The target is large ribosomal subunit protein bL21.

Target sequence: MYAIIKTGGKQYRVTEGQMLKVEKLAQDVGQSVKFDDVLMVAAGDELHIGTPSVKDAAVTAEVVDQGRQAKIEIIKFKRRKHHMKRQGHRQDFTAVKITEIALGKAKKEVKTDGA

Starting minibinder sequence: GYHLMMKLIRFFRRLARERGKKVRIFLQIYPKDGKTVYTLFVVLRDKKGRVQVIIITDVGGEVELNYFTEEEQAVFYFREDDPEIYDVIDYLVQ

Modelled complex:
């Protein structure tokens, strides 16, 4: 069973137990996060395609790290005021571990058969 | 746009037949931010049960192709009239 989710404008293929880096999320390390923007869920032979998202589906994950690389703040002060950069989003990452892929309507409980 | 999506659908169906793969194709069309968004979902399965997922989004002539397997994913960007998208698809759907 896998899902394609969209978060931070990017798409990710996810499976239960997978670690991946996504665009920064607000949750702290150790907190659970729920991805509601699910484009597709594949459950065996069943394909659930969103229009644009599968509203009854959700992917739950645990935040395992907050990674952030601040751009080197070089002599921006030396530059002209017109050159004051609007700090946009940058390489802010949240590392998560996928804990569950749920289909709201036809979901089956994950049996205790291991992660 | 729609014309590109129809060409891609025909191309994927032909390619799947030639490569002995089952293919399932879904096309979404919806408005967003004053533009029409076209999203093509292509799910290919080979005889060994290996699955390839390709999701192609066209917004305003900017095309984004996302490719997924169990082991890897990739993203490619094209202009709507760039024929190289077909070469990339041909390479990916080995």
């Amino acid at each position: 069973m896998y899902a394609i989710i969209k978060t931070g404008g990017k798409q990710y293929r996810v499976t239960e137990g997978q670690m991946l880096k996504v665009e920064k999320l607000a949750q702290d390390v150790g907190q659970s996060v729920k991805f509601d923007d699910v484009l597709m869920v594949a459950a065996g032979d069943e394909l659930h395609i969103g229009t644009p998202s599968v509203k009854d589906a959700a992917v739950t994950a645990e935040v395992v790290d907050q990674g952030r690389q601040a751009k080197i703040e070089i002599i921006k002060f030396k530059r002209r005021k017109h050159h004051m950069k609007r700090q946009g989003h940058r390489q802010d990452f949240t590392a998560v571990k996928i804990t569950e892929i749920a289909l709201g309507k036809a979901k089956k409980e994950v049996k205790t058969d291991g992660a | 746009g729609y014309h590109l999506m129809m060409k891609l659908i025909r191309f994927f169906r032909r390619l799947a037949r030639e490569r002995g793969k089952k293919v399932r194709i879904f096309l979404q069309i919806y408005p967003k931010d004053g533009k029409t968004v076209y999203t093509l979902f292509v799910v290919l399965r080979d005889k060994k049960g290996r699955v390839q997922v390709i999701i192609i989004t066209d917004v305003g002539g900017e095309v984004e192709l996302n490719y997924f397997t169990e082991e890897e994913q990739a993203v490619f960007y094209f202009r709507e009239d760039d024929p190289e998208i077909y070469d990339v698809i041909d390479y990916l759907v080995q």

None of these binders was made or tested in a lab, so every structure and every effect on binding is a prediction.

## Asparagine 66 to isoleucine

Asn66, on the binder's fifth strand, rested against the target's Gln11. Mutating it to isoleucine sharply reduced predicted binding, and the starting design remained the baseline. The model could not place the mutant reliably, perhaps because a branched hydrocarbon is a poor substitute for a small amide beside a polar glutamine.

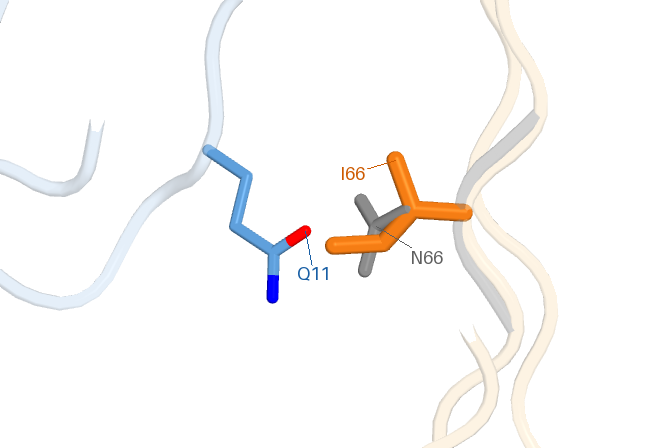
Asparagine 66 to isoleucine, with the old side chain in gray, the new one in orange and the target's Gln11 in blue. In every panel, a dashed line is a polar contact in that particular model; the text follows the consensus of the predictions, so the two can differ.

## Phenylalanine 26 to leucine

On the binder's first strand, Phe26 lay against the target's Leu47 and Ile49. The leucine mutant was expected to be a much weaker binder and was dropped. No dependable complex emerged. Leucine is still hydrophobic, so this patch may need the reach and flat face of a ring.

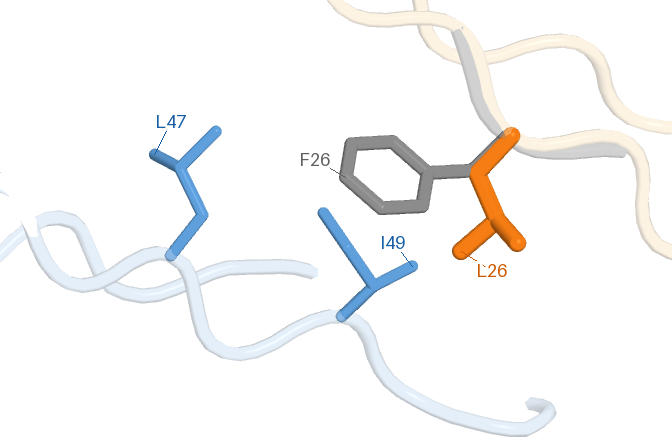
Phenylalanine 26 to leucine, overlaid on the baseline complex beside the target's Leu47 and Ile49.

## Threonine 69 to serine

Thr69 sat in a binder loop and only grazed the target's Arg13. With serine there, predicted binding was essentially unchanged, and the baseline kept threonine. Serine brushed Arg13 just as lightly, suggesting that threonine's extra methyl group contributed little.

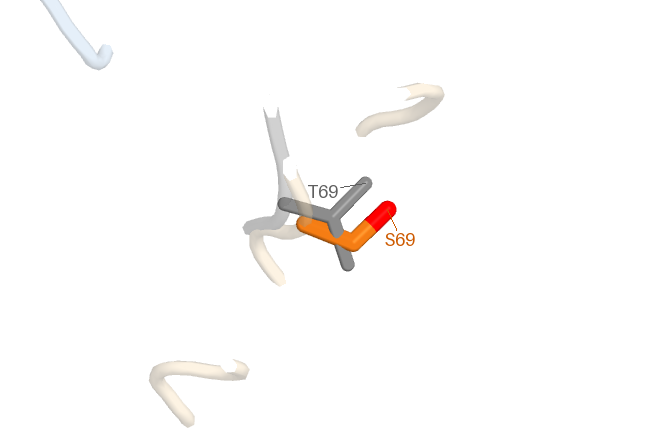
Threonine 69 to serine, with no target residue near enough to be drawn.

## Isoleucine 55 to glutamine

Ile55, on the binder's fourth strand, met the target's Ile4. Glutamine made the design far less likely to bind, by the model, and was not kept. The mutant had no well-defined position on the target. A longer, polar side chain probably made a poor partner for the hydrocarbon of Ile4.

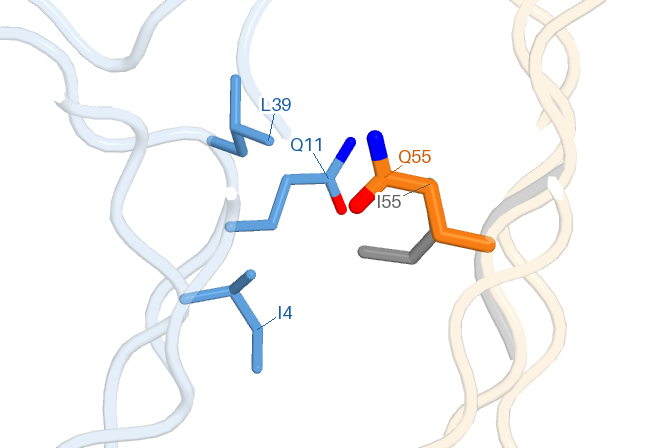
Isoleucine 55 to glutamine, overlaid near the target's Ile4, Gln11 and Leu39.

## Phenylalanine 68 to methionine

From the binder's fifth strand, Phe68 reached the target's Ile4, Gln11, Tyr12 and Arg13. Predicted binding fell steeply with methionine, so phenylalanine stayed. Methionine still touched Ile4 and Gln11 but lost Tyr12 and Arg13. A thin, flexible chain apparently could not cover the surface that the ring had spanned.

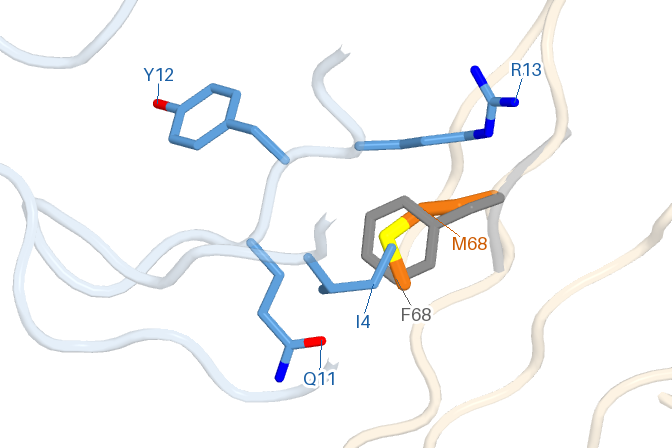
Phenylalanine 68 to methionine, with the target's Ile4, Gln11, Tyr12 and Arg13.

## Arginine 24 to valine

Arg24, on the binder's first strand, hydrogen-bonded to the backbone of the target's Asp45 and leaned on its Leu47. The valine mutant had greatly reduced predicted binding and was set aside. Its placement was uncertain, but valine's short side chain cannot donate a hydrogen bond, which may explain the loss.

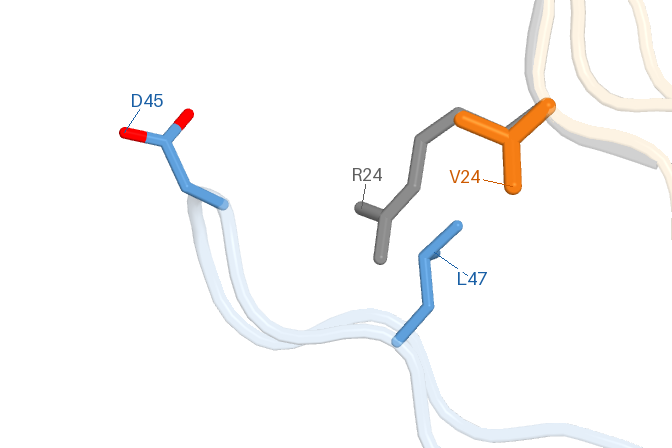
Arginine 24 to valine, overlaid beside the target's Asp45 and Leu47.

## Isoleucine 55 to methionine

The binder's Ile55, which contacted the target's Ile4, next became methionine. This mutant was expected to bind far more weakly, and the baseline stood. The model found no convincing arrangement for the pair. Methionine is nonpolar, but like glutamine it is long and flexible, so shape seemed to matter here as well as polarity.

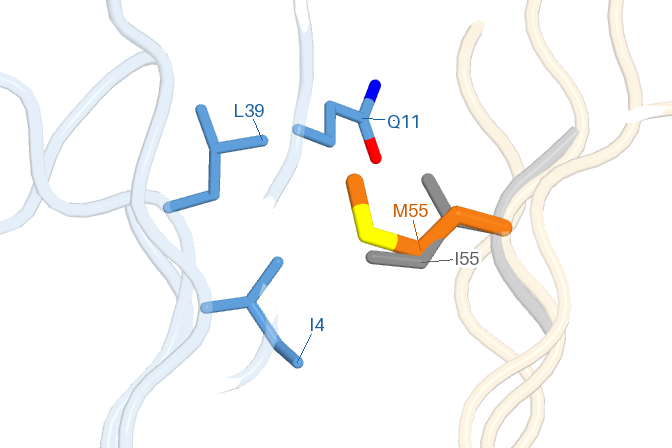
Isoleucine 55 to methionine, overlaid near the target's Ile4, Gln11 and Leu39.

## Tyrosine 30 to tryptophan

Tyr30, on the binder's second strand, sat against the target's Pro52. By the model, tryptophan left the design much less likely to bind, and tyrosine was retained. There was no trustworthy complex to inspect. Aromatic rings often pair well with proline, but the larger double ring may not have fitted.

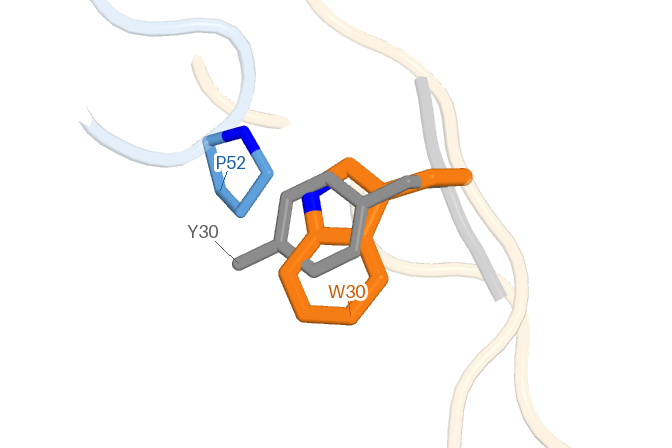
Tyrosine 30 to tryptophan, overlaid next to the target's Pro52.

## Glutamine 28 to proline

Gln28, in the loop between the binder's first and second strands, touched the target's Thr51. Proline improved predicted binding, and this mutant became the baseline. The binder shifted on the target, with Pro28 contacting Ile49 as well as Thr51. Proline's compact nonpolar ring plausibly suited Ile49, and its restricted backbone may have steadied the loop.

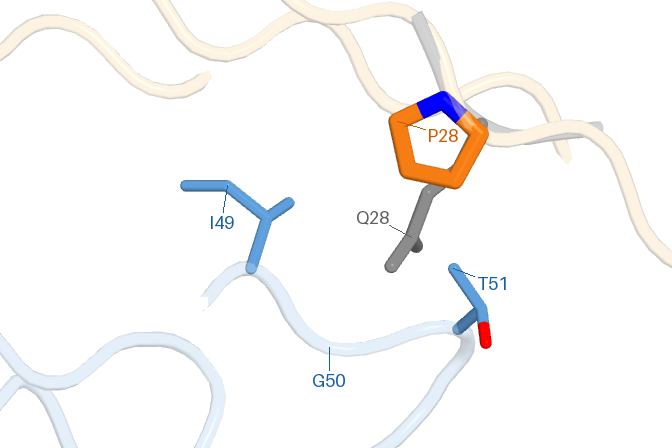
Glutamine 28 to proline, with the target's Ile49, Gly50 and Thr51.

## Phenylalanine 26 to tryptophan

In the baseline now carrying Pro28, the binder's Phe26 still lay against the target's Leu47 and Ile49. Tryptophan reduced predicted binding and was not adopted. It kept both partners, but the binder moved and its Pro28 lost contact with Ile49. Taken with the leucine mutant, this suggested a size preference: enough ring to cover the patch without displacing a neighbor.

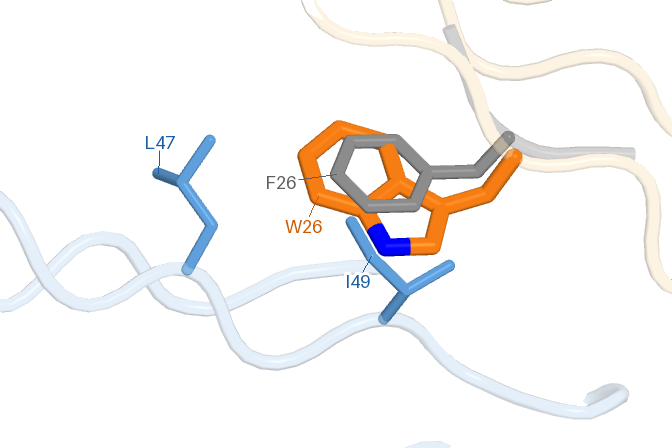
Phenylalanine 26 to tryptophan, beside the target's Leu47 and Ile49.

## Isoleucine 55 to threonine

Threonine took the place of the binder's Ile55, opposite the target's Ile4. The result was expected to be a weaker binder, so isoleucine stayed. Thr55 formed a hydrogen bond to the target's Gln11 but gave up the Ile4 contact, apparently a poor trade. All three substitutions here were consistent with a need for a compact, branched and fully nonpolar side chain.

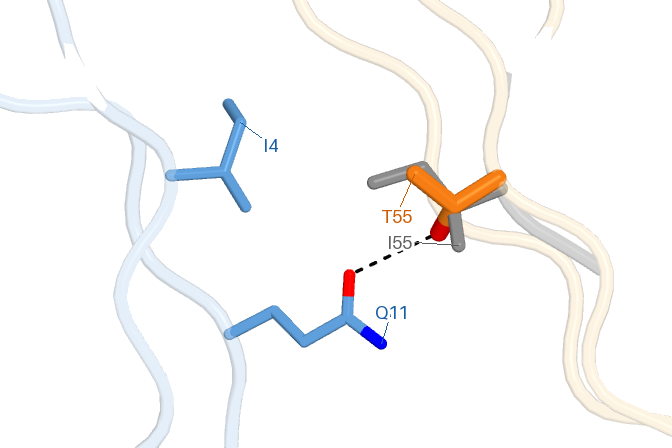
Isoleucine 55 to threonine, with the target's Ile4 and Gln11.

## Phenylalanine 68 to valine

The binder's Phe68, spanning the target's Ile4, Gln11, Tyr12 and Arg13, was shortened to valine. Predicted binding was greatly reduced, and the mutation was discarded.

Valine touched the same residues, but the binder had repositioned. Its Ile55 left the target's Ile4, and its Gln73 lost a hydrogen bond to the backbone of Gln11. Meanwhile, the binder's Val51 gained a backbone hydrogen bond to Arg13, and its Tyr77 and Glu84 met the target's Met84 and Phe77, respectively. The smaller side chain may have kept its partners only through a rearrangement that cost more than the new contacts repaid.

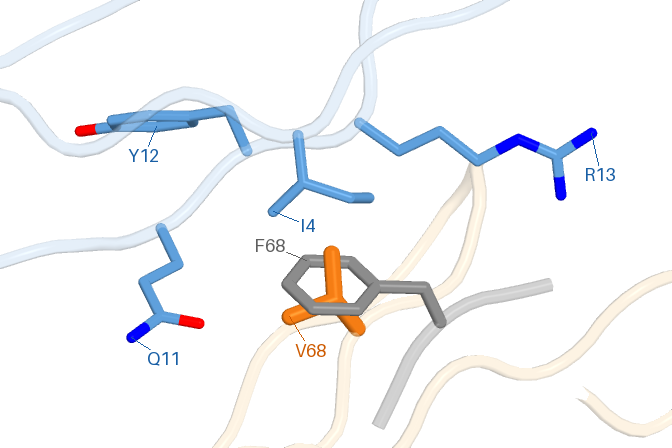
Phenylalanine 68 to valine, among the target's Ile4, Gln11, Tyr12 and Arg13.

## Arginine 24 to phenylalanine

This mutation put a ring in place of the binder's Arg24, which touched the target's Leu47 and hydrogen-bonded to the Asp45 backbone. The model rated the mutant far less likely to bind, leaving the baseline as it was. No clear binding mode appeared. Since neither valine nor the bulkier phenylalanine could stand in, arginine's long reach and charged, hydrogen-bonding tip were probably what counted.

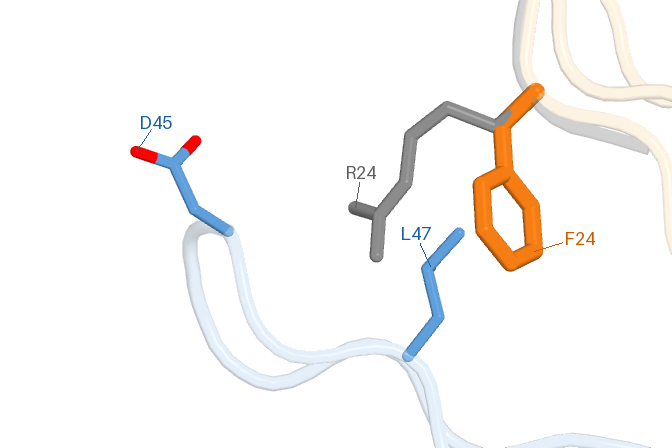
Arginine 24 to phenylalanine, overlaid beside the target's Asp45 and Leu47.

## Phenylalanine 41 to proline

Phe41, on the binder's third strand, nestled among the target's Leu39, Met40 and Ile49. Proline caused a large drop in predicted binding and was rejected. The binder shifted, and Pro41 reached only Ile49. Besides losing hydrophobic contact, the mutation may have distorted the strand, since proline lacks the backbone NH used in strand pairing.

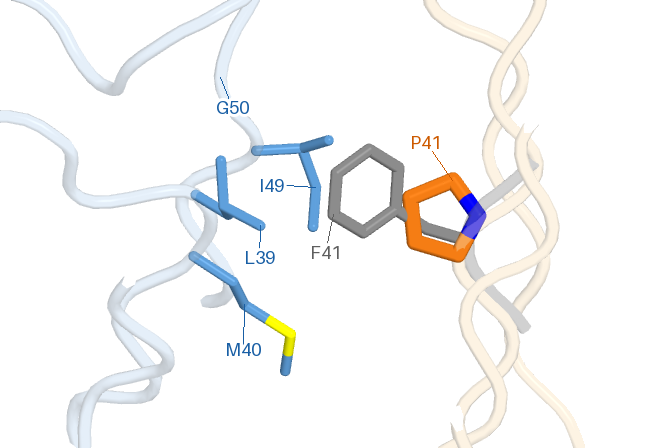
Phenylalanine 41 to proline, with the target's Leu39, Met40, Ile49 and Gly50.

## Phenylalanine 41 to asparagine

The same binder ring, facing the target's Leu39, Met40 and Ile49, was then exchanged for asparagine. A much weaker binder was predicted, and Phe41 remained. The model could not settle on a bound structure. Asparagine keeps its backbone NH, so the simplest explanation for both mutants at this position was the loss of a large hydrophobic side chain.

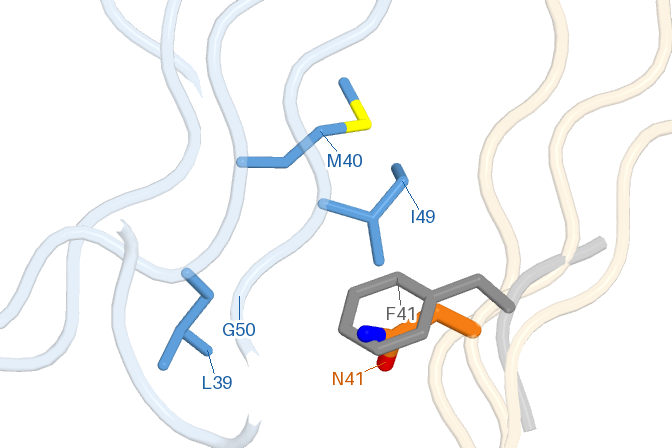
Phenylalanine 41 to asparagine, near the target's Leu39, Met40, Ile49 and Gly50.

## Valine 43 to threonine

Further along the binder's third strand, Val43 contacted the target's Met40 and Leu47. Threonine left predicted binding about the same, and the baseline kept valine. Thr43 only skimmed those residues. Its similar size and branching may have been why the hydroxyl group was tolerated.

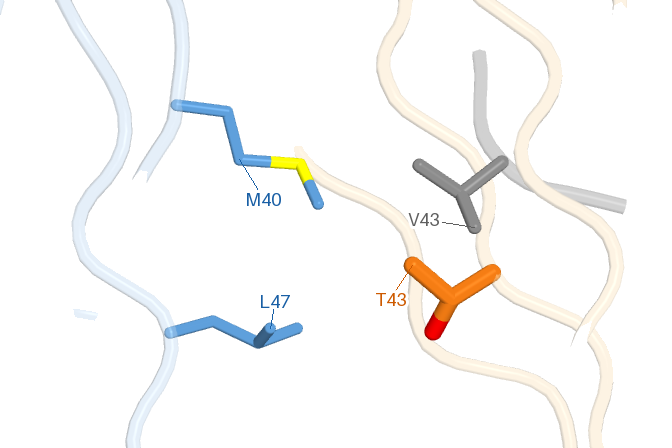
Valine 43 to threonine, beside the target's Met40 and Leu47.

## Valine 75 to proline

Val75, on the binder's sixth strand, made no consistent contact with the target. With proline there, the design was expected to be a stronger binder, and it became the baseline. Pro75 had no lasting target contact either, but the binder's nearby Gln73 gained a hydrogen bond to the backbone of the target's Arg13. Proline may have shaped the local backbone to favor that bond, though the contacts alone did not establish this.

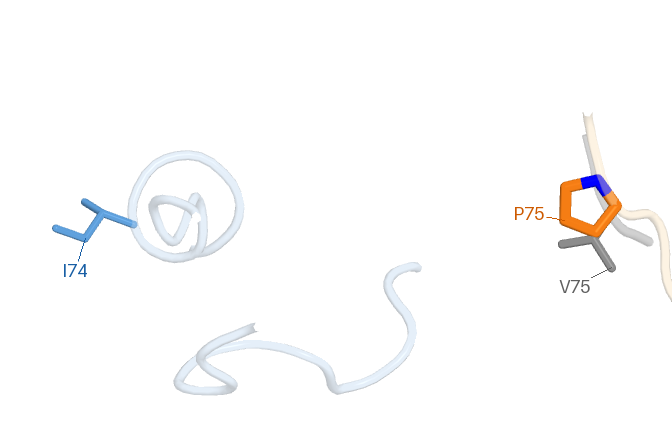
Valine 75 to proline, with the target's Ile74.

## The resulting design

The best design carried two mutations, glutamine 28 to proline and valine 75 to proline. Its predicted binding was greatly improved over the start, and its interface was modelled with confidence.

Final sequence: GYHLMMKLIRFFRRLARERGKKVRIFLPIYPKDGKTVYTLFVVLRDKKGRVQVIIITDVGGEVELNYFTEEEQAPFYFREDDPEIYDVIDYLVQ

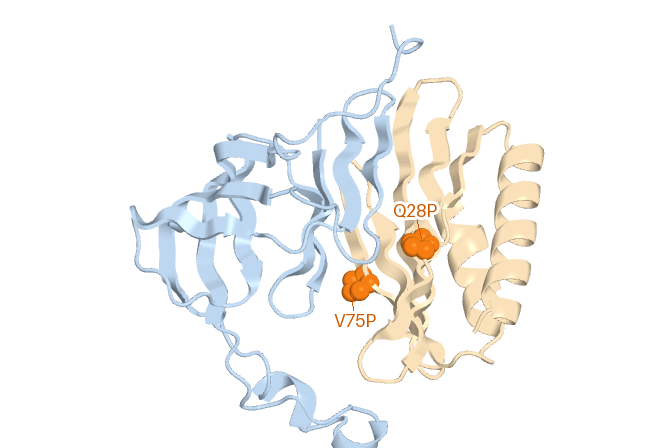
The whole final complex, with the target in pale blue, the binder in pale orange and the mutated side chains, Pro28 and Pro75, as orange spheres.

## What this target wants from a binder

The predictions favored closely fitted hydrophobic side chains against the target's strands. On the binder, that meant Phe26 against Leu47 and Ile49, Phe41 against Leu39, Met40 and Ile49, and Phe68 across Ile4 and the stretch from Gln11 to Arg13. The binder's compact Ile55 suited the target's Ile4, and its Tyr30 suited Pro52. Its Val53 contacted the target's Tyr2, Ile4 and Met40, but was never varied.

Among the binder's polar residues, the model favored Asn66 beside the target's Gln11 and Arg24 reaching the backbone of Asp45. The binder's Gln73, also never varied, hydrogen-bonded to the target backbone at Gln11 and Arg13. Proline was favored at binder positions 28 and 75, while conservative mutations at 43 and 69 made little difference.

The predictions argued against giving up the binder's rings at 26, 41 or 68, enlarging 26 or 30 to tryptophan, putting hydrophobic residues at 24 or 66, or making 55 longer or more polar. New contacts were favored when they added to the existing interface, and disfavored when they came at its expense.